# Editing a nanobody against magnesium chelatase

The target was a cyanobacterial magnesium chelatase sequence, possibly a single domain: MDNWIYEDTNETFIKDEEMQKRLMNLNPHSFRKIVSTLLEMNGRGYWETSEENLDRLRELYQEVENRIEGIE

The starting binder was a 122-residue nanobody: QVQLQESGGGLVQAGGSLRLSCAVSGSTSDINAMGWYRQAPGKQREFVASILGEGITLYRDSVKGRFTISRDNAKNTVYLQMNSLKPEDTAVYYCNALVLRGPRGSEREDYWGQGTQVTVSS

Modelled complex:
């Protein structure tokens, strides 16, 4: 897969913990889709961000997966 | 299968505005992100803006405040409003759709438009 996209990121979602809490509580399935999509875009080289932000996204993915499994 | 058709490119003077459109057809319910990317001669294609679920948007820092991505679900169209254009915005702009289908998004495909030229003269 070609890794031809680099960019300086506007990471408002990743840094907005209040939005993260609200969306994870109200719509955890949509939250999971958003986080998995961000990780996929990065994996394809479509969107670049820092390792710190990627670690945060991985944490959020695990957290929402645990929440969904706890509900189901 | 998703098909994308871009329009709205052209020649504009610095400080001007353009609105790009990306008409989306086919199996649109599984699209997780729509985005705009651009490529100038001699450069790699670069991210410009994306819109995800719940109104979450991402922008390249150099276009934030000048460009706005939006979606009209009734028309199955994504727009990129480009204001305060600069010569460095000159590029071919591409629309992309990222599809995650099946359980846990195991089917991962993307689709690209043909590109539309934006030229900003000084």
């Amino acid at each position: 897969m070609d890794n031809w996209i680099y960019e300086d990121t506007n990471e408002t979602f990743i840094k907005d913990e209040e939005m993260q809490k609200r969306l994870m509580n109200l719509n955890p399935h949509s939250f999971r889709k958003i986080v998995s999509t961000l990780l996929e875009m990065n994996g394809r080289g479509y969107w670049e961000t820092s390792e710190e932000n990627l670690d945060r996204l991985r944490e959020l993915y695990q957290e929402v997966e645990n929440r969904i499994e706890g509900i189901e | 299968q998703v098909q994308l058709q871009e329009s709205g490119g052209g020649l504009v003077q610095a400080g001007g505005s353009l609105r790009l459109s990306c008409a989306v057809s086919g199996s649109t319910s599984d699209i997780n992100a729509m985005g705009w990317y651009r490529q100038a001669p001699g450069k790699q294609r670069e991210f410009v803006a994306s819109i995800l679920g719940e109104g979450i948007t991402l922008y390249r820092d150099s276009v934030k405040g000048r460009f706005t991505i939006s979606r009209d679900n009734a028309k199955n169209t994504v727009y990129l409003q480009m204001n305060s254009l600069k010569p460095e915005d000159t590029a071919v702009y591409y629309c992309n759709a990222l599809v995650l289908r099946g359980p846990r998004g195991s089917e991962r495909e993307d689709y690209w438009g043909q590109g539309t030229q934006v030229t900003v003269s000084s």

Residues are numbered sequentially along each chain, not by an antibody scheme. Every structure and effect described here was computed rather than measured.

The target site was largely helical. In the starting complex, the binder's CDR2 covered a mostly nonpolar patch around target Phe13, Ile34 and Leu38, while CDR1 met target Thr37. CDR3 faced the target's charged Glu40 and Arg44, and aromatic framework residues rested against target Tyr46 and Trp47. The starting design served as the first lead.

Trial 1. After Leu52Asp, predicted binding moved sharply downward from the current lead. In CDR2, Leu52 had nestled against target Ile34, Thr37 and Leu38, whereas the variant could not be placed reliably. Burying a carboxylate in this greasy patch was probably too costly, and the edit was dropped.

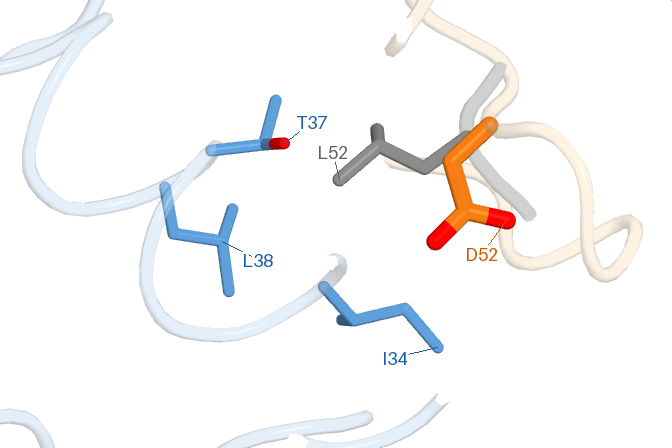
Leu52Asp is overlaid on the earlier pose beside target Ile34, Thr37 and Leu38, with the old side chain gray, the new one orange and target residues blue. These views use one predicted model apiece and draw its polar contacts as dashes; only those that persist from model to model count as bonds in the text.

Trial 2. Carrying Leu58Glu/Leu100Arg, the binder formed a far weaker predicted interaction than the current lead. Leu58 in CDR2 had touched target Leu38 and Trp47, and Leu100 in CDR3 had touched target Glu40. With both leucines replaced by charged residues, no dependable pose emerged. Neither edit could be blamed alone, and both were discarded.

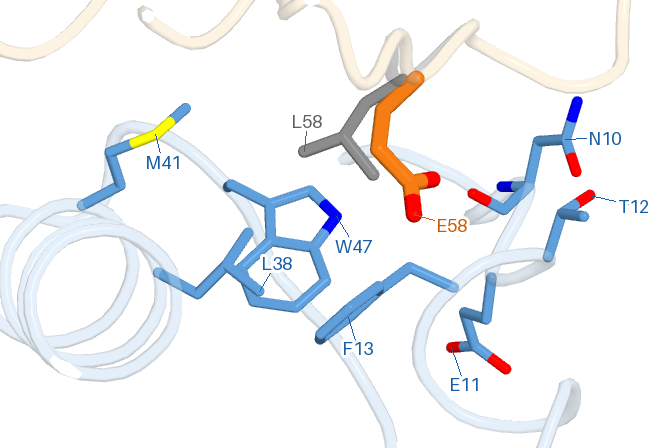
Leu58Glu is overlaid on the earlier pose near target Phe13, Leu38, Met41 and Trp47.

Trial 3. Predicted affinity with Gly53Phe was compromised. Gly53 in CDR2 had grazed target Ile34, but phenylalanine found no lasting partner. Binder Ile56 gained contact with target Tyr6, while binder Glu54 lost target Leu23. The rigid ring may have fitted poorly, and it was not kept.

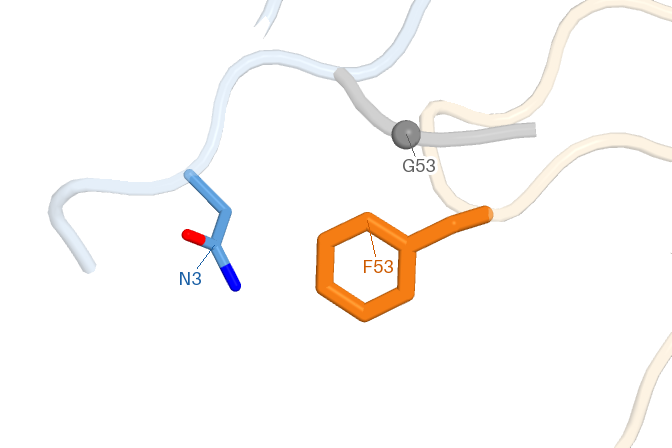
Gly53Phe is shown with target Asn3.

Trial 4. After Gly53Val/Tyr59Gln, modelled binding moved neither up nor down appreciably. Both CDR2 positions had previously only brushed the target. Val53 now leaned on target Lys33 and Ile34, and Gln59 hydrogen-bonded to the backbone of target Glu7. Binder Lys64 also gained a salt bridge to target Asp8. The contacts did not explain the lack of benefit, and the current lead stayed.

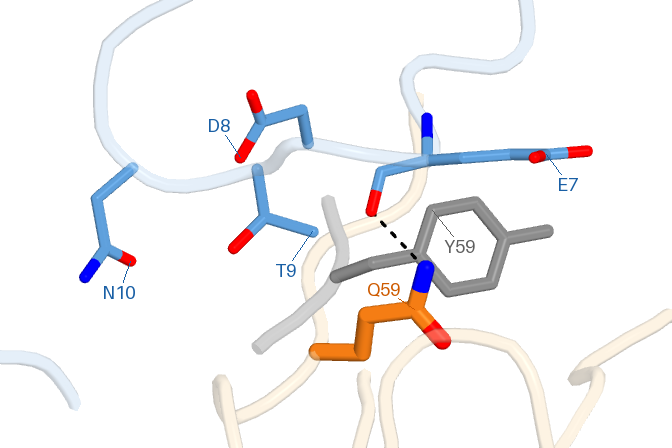
Tyr59Gln is shown with target Glu7, Asp8, Thr9 and Asn10.

Trial 5. With Asn32Lys/Leu98Phe, the computed interaction was weaker than the current lead's. In CDR1, Lys32 lost the hydrogen bond that asparagine had made to target Thr37. In CDR3, Phe98 kept leucine's contacts with target Glu40 and Arg44 and added Thr37, Met41 and Tyr46. However, the binder shifted, and its Arg108 lost a salt bridge to target Glu40. Either edit could have been responsible, and neither was retained.

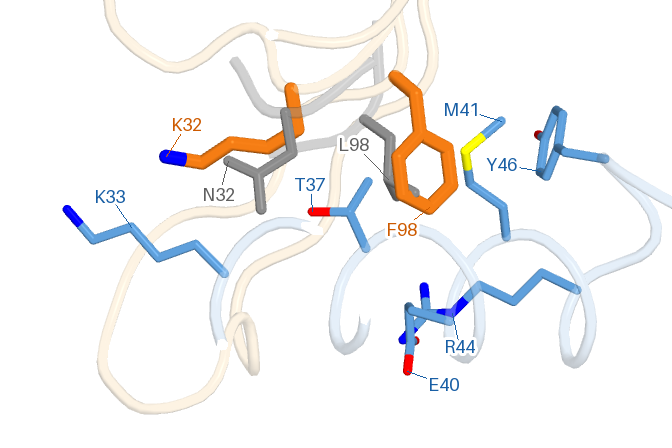
Asn32Lys/Leu98Phe is shown with target Lys33, Thr37, Glu40, Met41, Arg44 and Tyr46.

Trial 6. Expected affinity with Ala33Pro was reduced. In CDR1, proline pressed against target Thr37 and Met41, which alanine had scarcely reached. The pose moved, though, and neighbouring binder Asn32 lost its hold on target Thr37. Proline's constrained backbone may have disturbed the loop, and the edit was dropped.

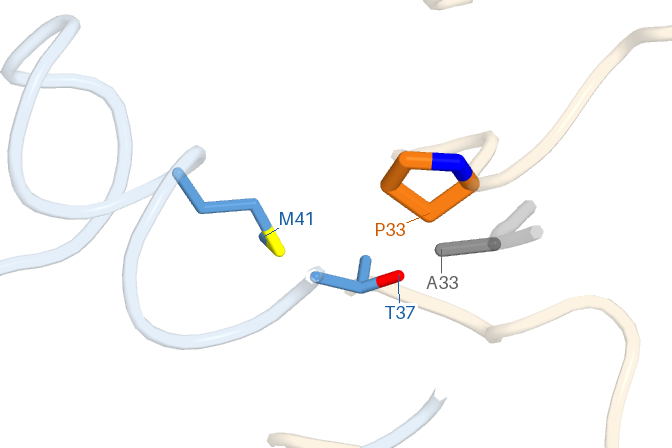
Ala33Pro is shown with target Thr37 and Met41.

Trial 7. After Asn96Ile, predicted binding moved downward. Asn96, at the base of CDR3, had lightly touched target Tyr46, while isoleucine made no consistent contact. Binder Arg108 lost its backbone hydrogen bond to target Arg44, and their positive charges came close together. The harm therefore seemed indirect, and Asn96 stayed.

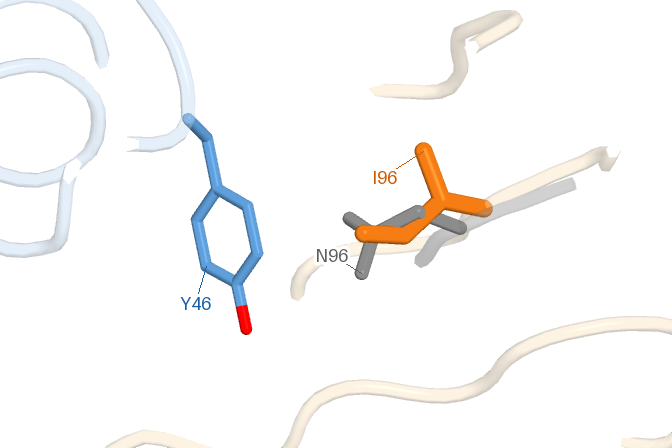
Asn96Ile is shown with target Tyr46.

Trial 8. Carrying Asn32Thr/Arg108Phe, the binder formed a stronger predicted interaction and became the current lead. Thr32 preserved the hydrogen bond to target Thr37. In CDR3, Phe108 gave up the salt bridge to target Glu40 but lay across Ser36, Thr37 and Glu40, keeping the backbone hydrogen bond to target Arg44. Binder Ile56 and Thr57 also engaged target Tyr6. A ring covering the helix may have been worth more than the ion pair, although the two edits were not tested separately.

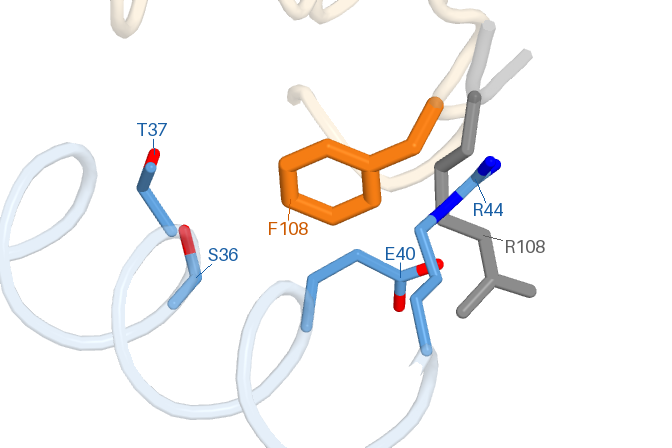
Arg108Phe is shown with target Ser36, Thr37, Glu40 and Arg44.

Trial 9. Predicted affinity with Thr32Asn/Glu54Asp was severely compromised. The restored Asn32 still hydrogen-bonded to target Thr37. In CDR2, Glu54 had touched target Leu23 and Ile34 and hydrogen-bonded to Asn27 and Ser30, but the shorter aspartate reached only Ile34. Lost reach was a plausible cause, though the reversion may have contributed. Both edits were rejected.

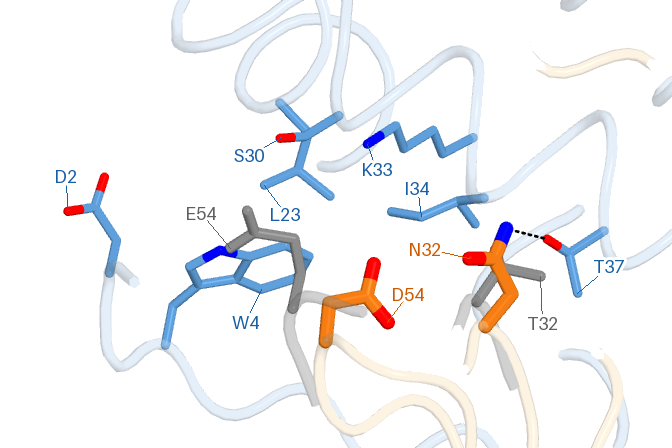
Thr32Asn/Glu54Asp is shown with target residues including Leu23, Ser30, Ile34 and Thr37.

Trial 10. After Ala33Val/Gly55Pro, modelled binding fell steeply. Faint contacts became firmer, with Val33 against target Thr37 and Met41, and Pro55 in CDR2 against target Trp4 and Tyr6. Yet binder Glu54 lost target Leu23, Ser30 and Ile34. Replacing the adjacent flexible glycine may have reshaped the loop, although valine could have shared the blame. The pair was discarded.

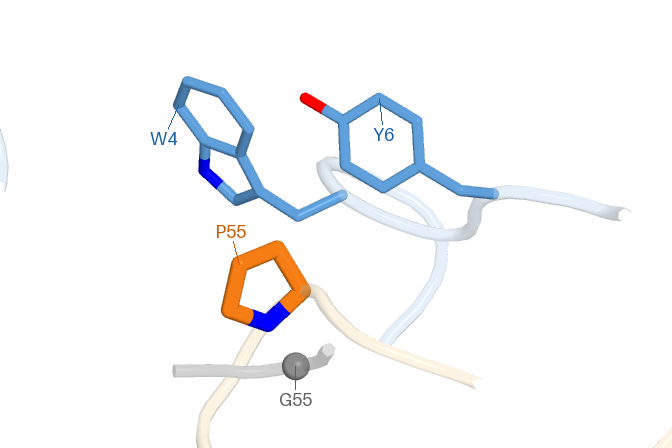
Gly55Pro is shown with target Trp4 and Tyr6.

Trial 11. With Thr32Ile, the computed interaction was weaker than the current lead's. Isoleucine still rested on target Thr37 but had no hydroxyl to hydrogen-bond with it. This single edit suggested that the polar bond mattered, and Thr32 remained.

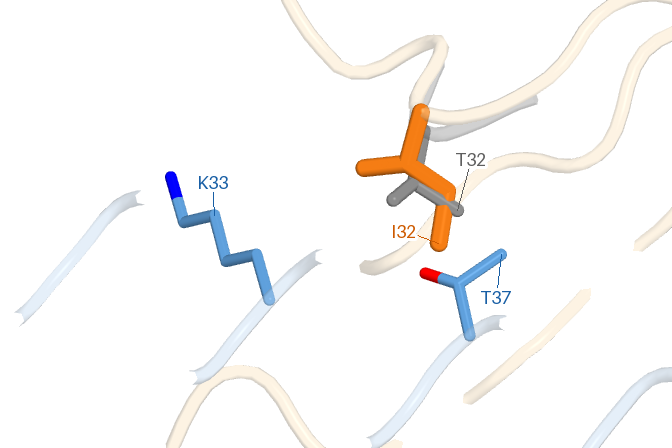
Thr32Ile is shown with target Lys33 and Thr37.

Trial 12. Predicted affinity with Ser50Val was improved. Ser50 in CDR2 had only skimmed target Met41, whereas valine packed against it. A small hydrophobic group probably suited methionine better than a hydroxyl did, enough to offset losses elsewhere, including binder Leu58's contact with target Leu38. This variant became the current lead.

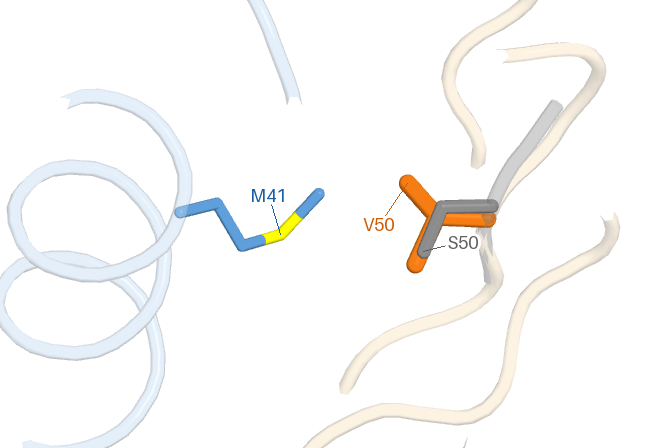
Ser50Val is shown with target Met41.

Trial 13. After Leu58Trp, expected binding dropped far below the current lead. Leucine had sat against target Trp47, and tryptophan additionally reached target Asn10, Glu11, Ile14 and Leu38. The binder was displaced, however, suggesting that the bulky ring did not fit the existing arrangement. Leu58 was kept.

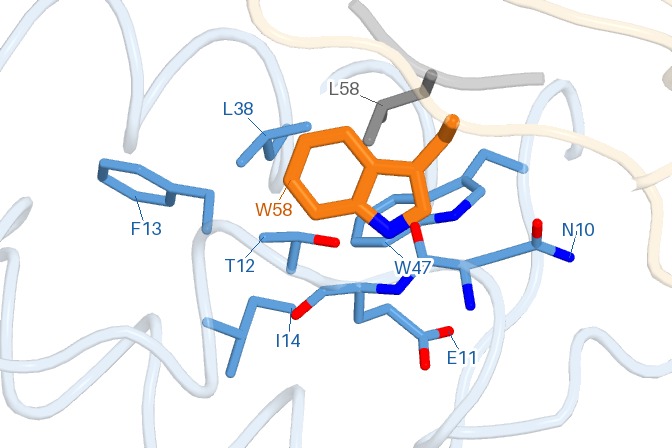
Leu58Trp is shown with target residues including Asn10, Glu11, Ile14, Leu38 and Trp47.

Trial 14. Carrying Gly53Leu, the binder formed a stronger predicted interaction and became the current lead. Where glycine had hardly met target Ile34, leucine settled against both Lys33 and Ile34, and binder Thr32 also gained target Lys33. Leucine may have adapted to this surface more readily than phenylalanine. Valine had reached the same residues without benefit, but its pairing with Tyr59Gln clouded that comparison.

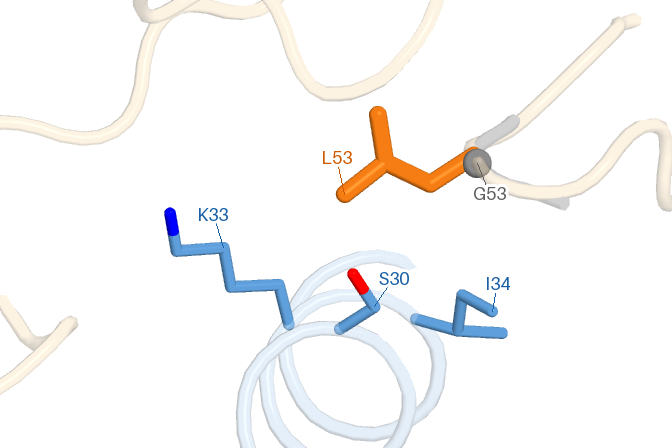
Gly53Leu is shown with target Ser30, Lys33 and Ile34.

Trial 15. Computed affinity with Glu54Leu/Asp110Asn was greatly reduced. Leu54 lost the hydrogen bond to target Ser30 and the contact with target Leu23. In CDR3, Asn110 kept a hydrogen bond to target Tyr46 but could not reproduce aspartate's salt bridge to target Arg44. Either carboxylate, or both, may have been important, and neither edit was retained.

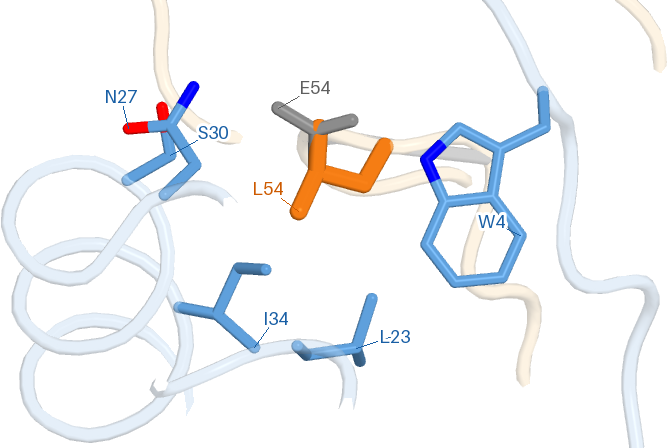
Glu54Leu is shown with target Trp4, Leu23, Asn27, Ser30 and Ile34.

Trial 16. After Leu98Ala/Phe108Leu, predicted binding moved downward. Ala98 lost leucine's contacts with target Met41 and Arg44. Leu108 touched target Glu40 and Arg44 but no longer covered Ser36 and Thr37. Together, the smaller side chains probably left too much of the helix uncovered, and the current lead stood.

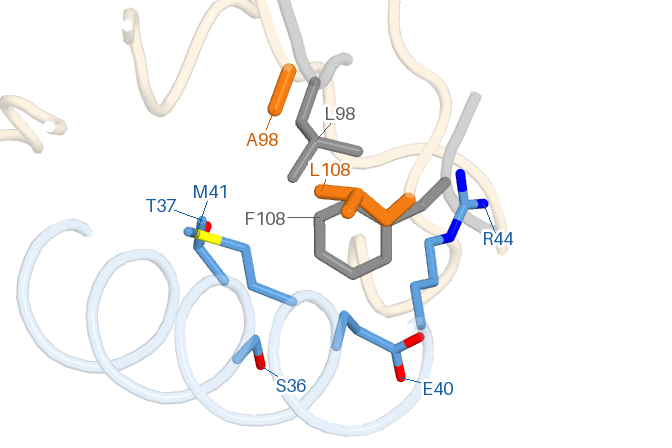
Leu98Ala/Phe108Leu is shown with target Ser36, Thr37, Glu40, Met41 and Arg44.

The best design came from trial 14 and carried Asn32Thr/Ser50Val/Gly53Leu/Arg108Phe. Its interface was modelled with confidence, and its predicted binding was far better than that of the start.

Its sequence was: QVQLQESGGGLVQAGGSLRLSCAVSGSTSDITAMGWYRQAPGKQREFVAVILLEGITLYRDSVKGRFTISRDNAKNTVYLQMNSLKPEDTAVYYCNALVLRGPRGSEFEDYWGQGTQVTVSS

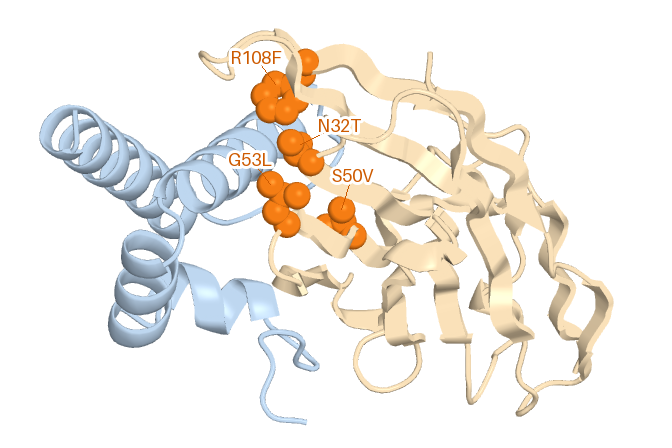
The final complex is shown with the target pale blue, the binder pale orange and the side chains that differ from the start as orange spheres.

Against this target, the predictions favored moderately sized aliphatic residues in CDR2: Val50 on target Met41, Leu52 on target Thr37 and Leu38, Leu53 on target Lys33 and Ile34, and Leu58 on target Trp47. In CDR3, they favored Leu98 together with aromatic Phe108, covering the target helix from Ser36 to Arg44. The binder's framework residues Tyr37, Phe47 and Trp112 met target Tyr46 and Trp47 but were never varied.

The favored polar anchors were a small hydrogen-bonding residue at binder position 32 for target Thr37, a glutamate at 54 long enough to reach target Ser30, and an aspartate at 110 for target Arg44. Evidence for the two acids, as for positions 98 and 108, came only from paired edits.

The predictions disfavored charge in the nonpolar patch, large rings at binder positions 53 and 58, isoleucine at 32 or 96, and the variants with proline at 33 or 55. Added contacts brought no predicted gain when the pose shifted or the polar anchors were lost.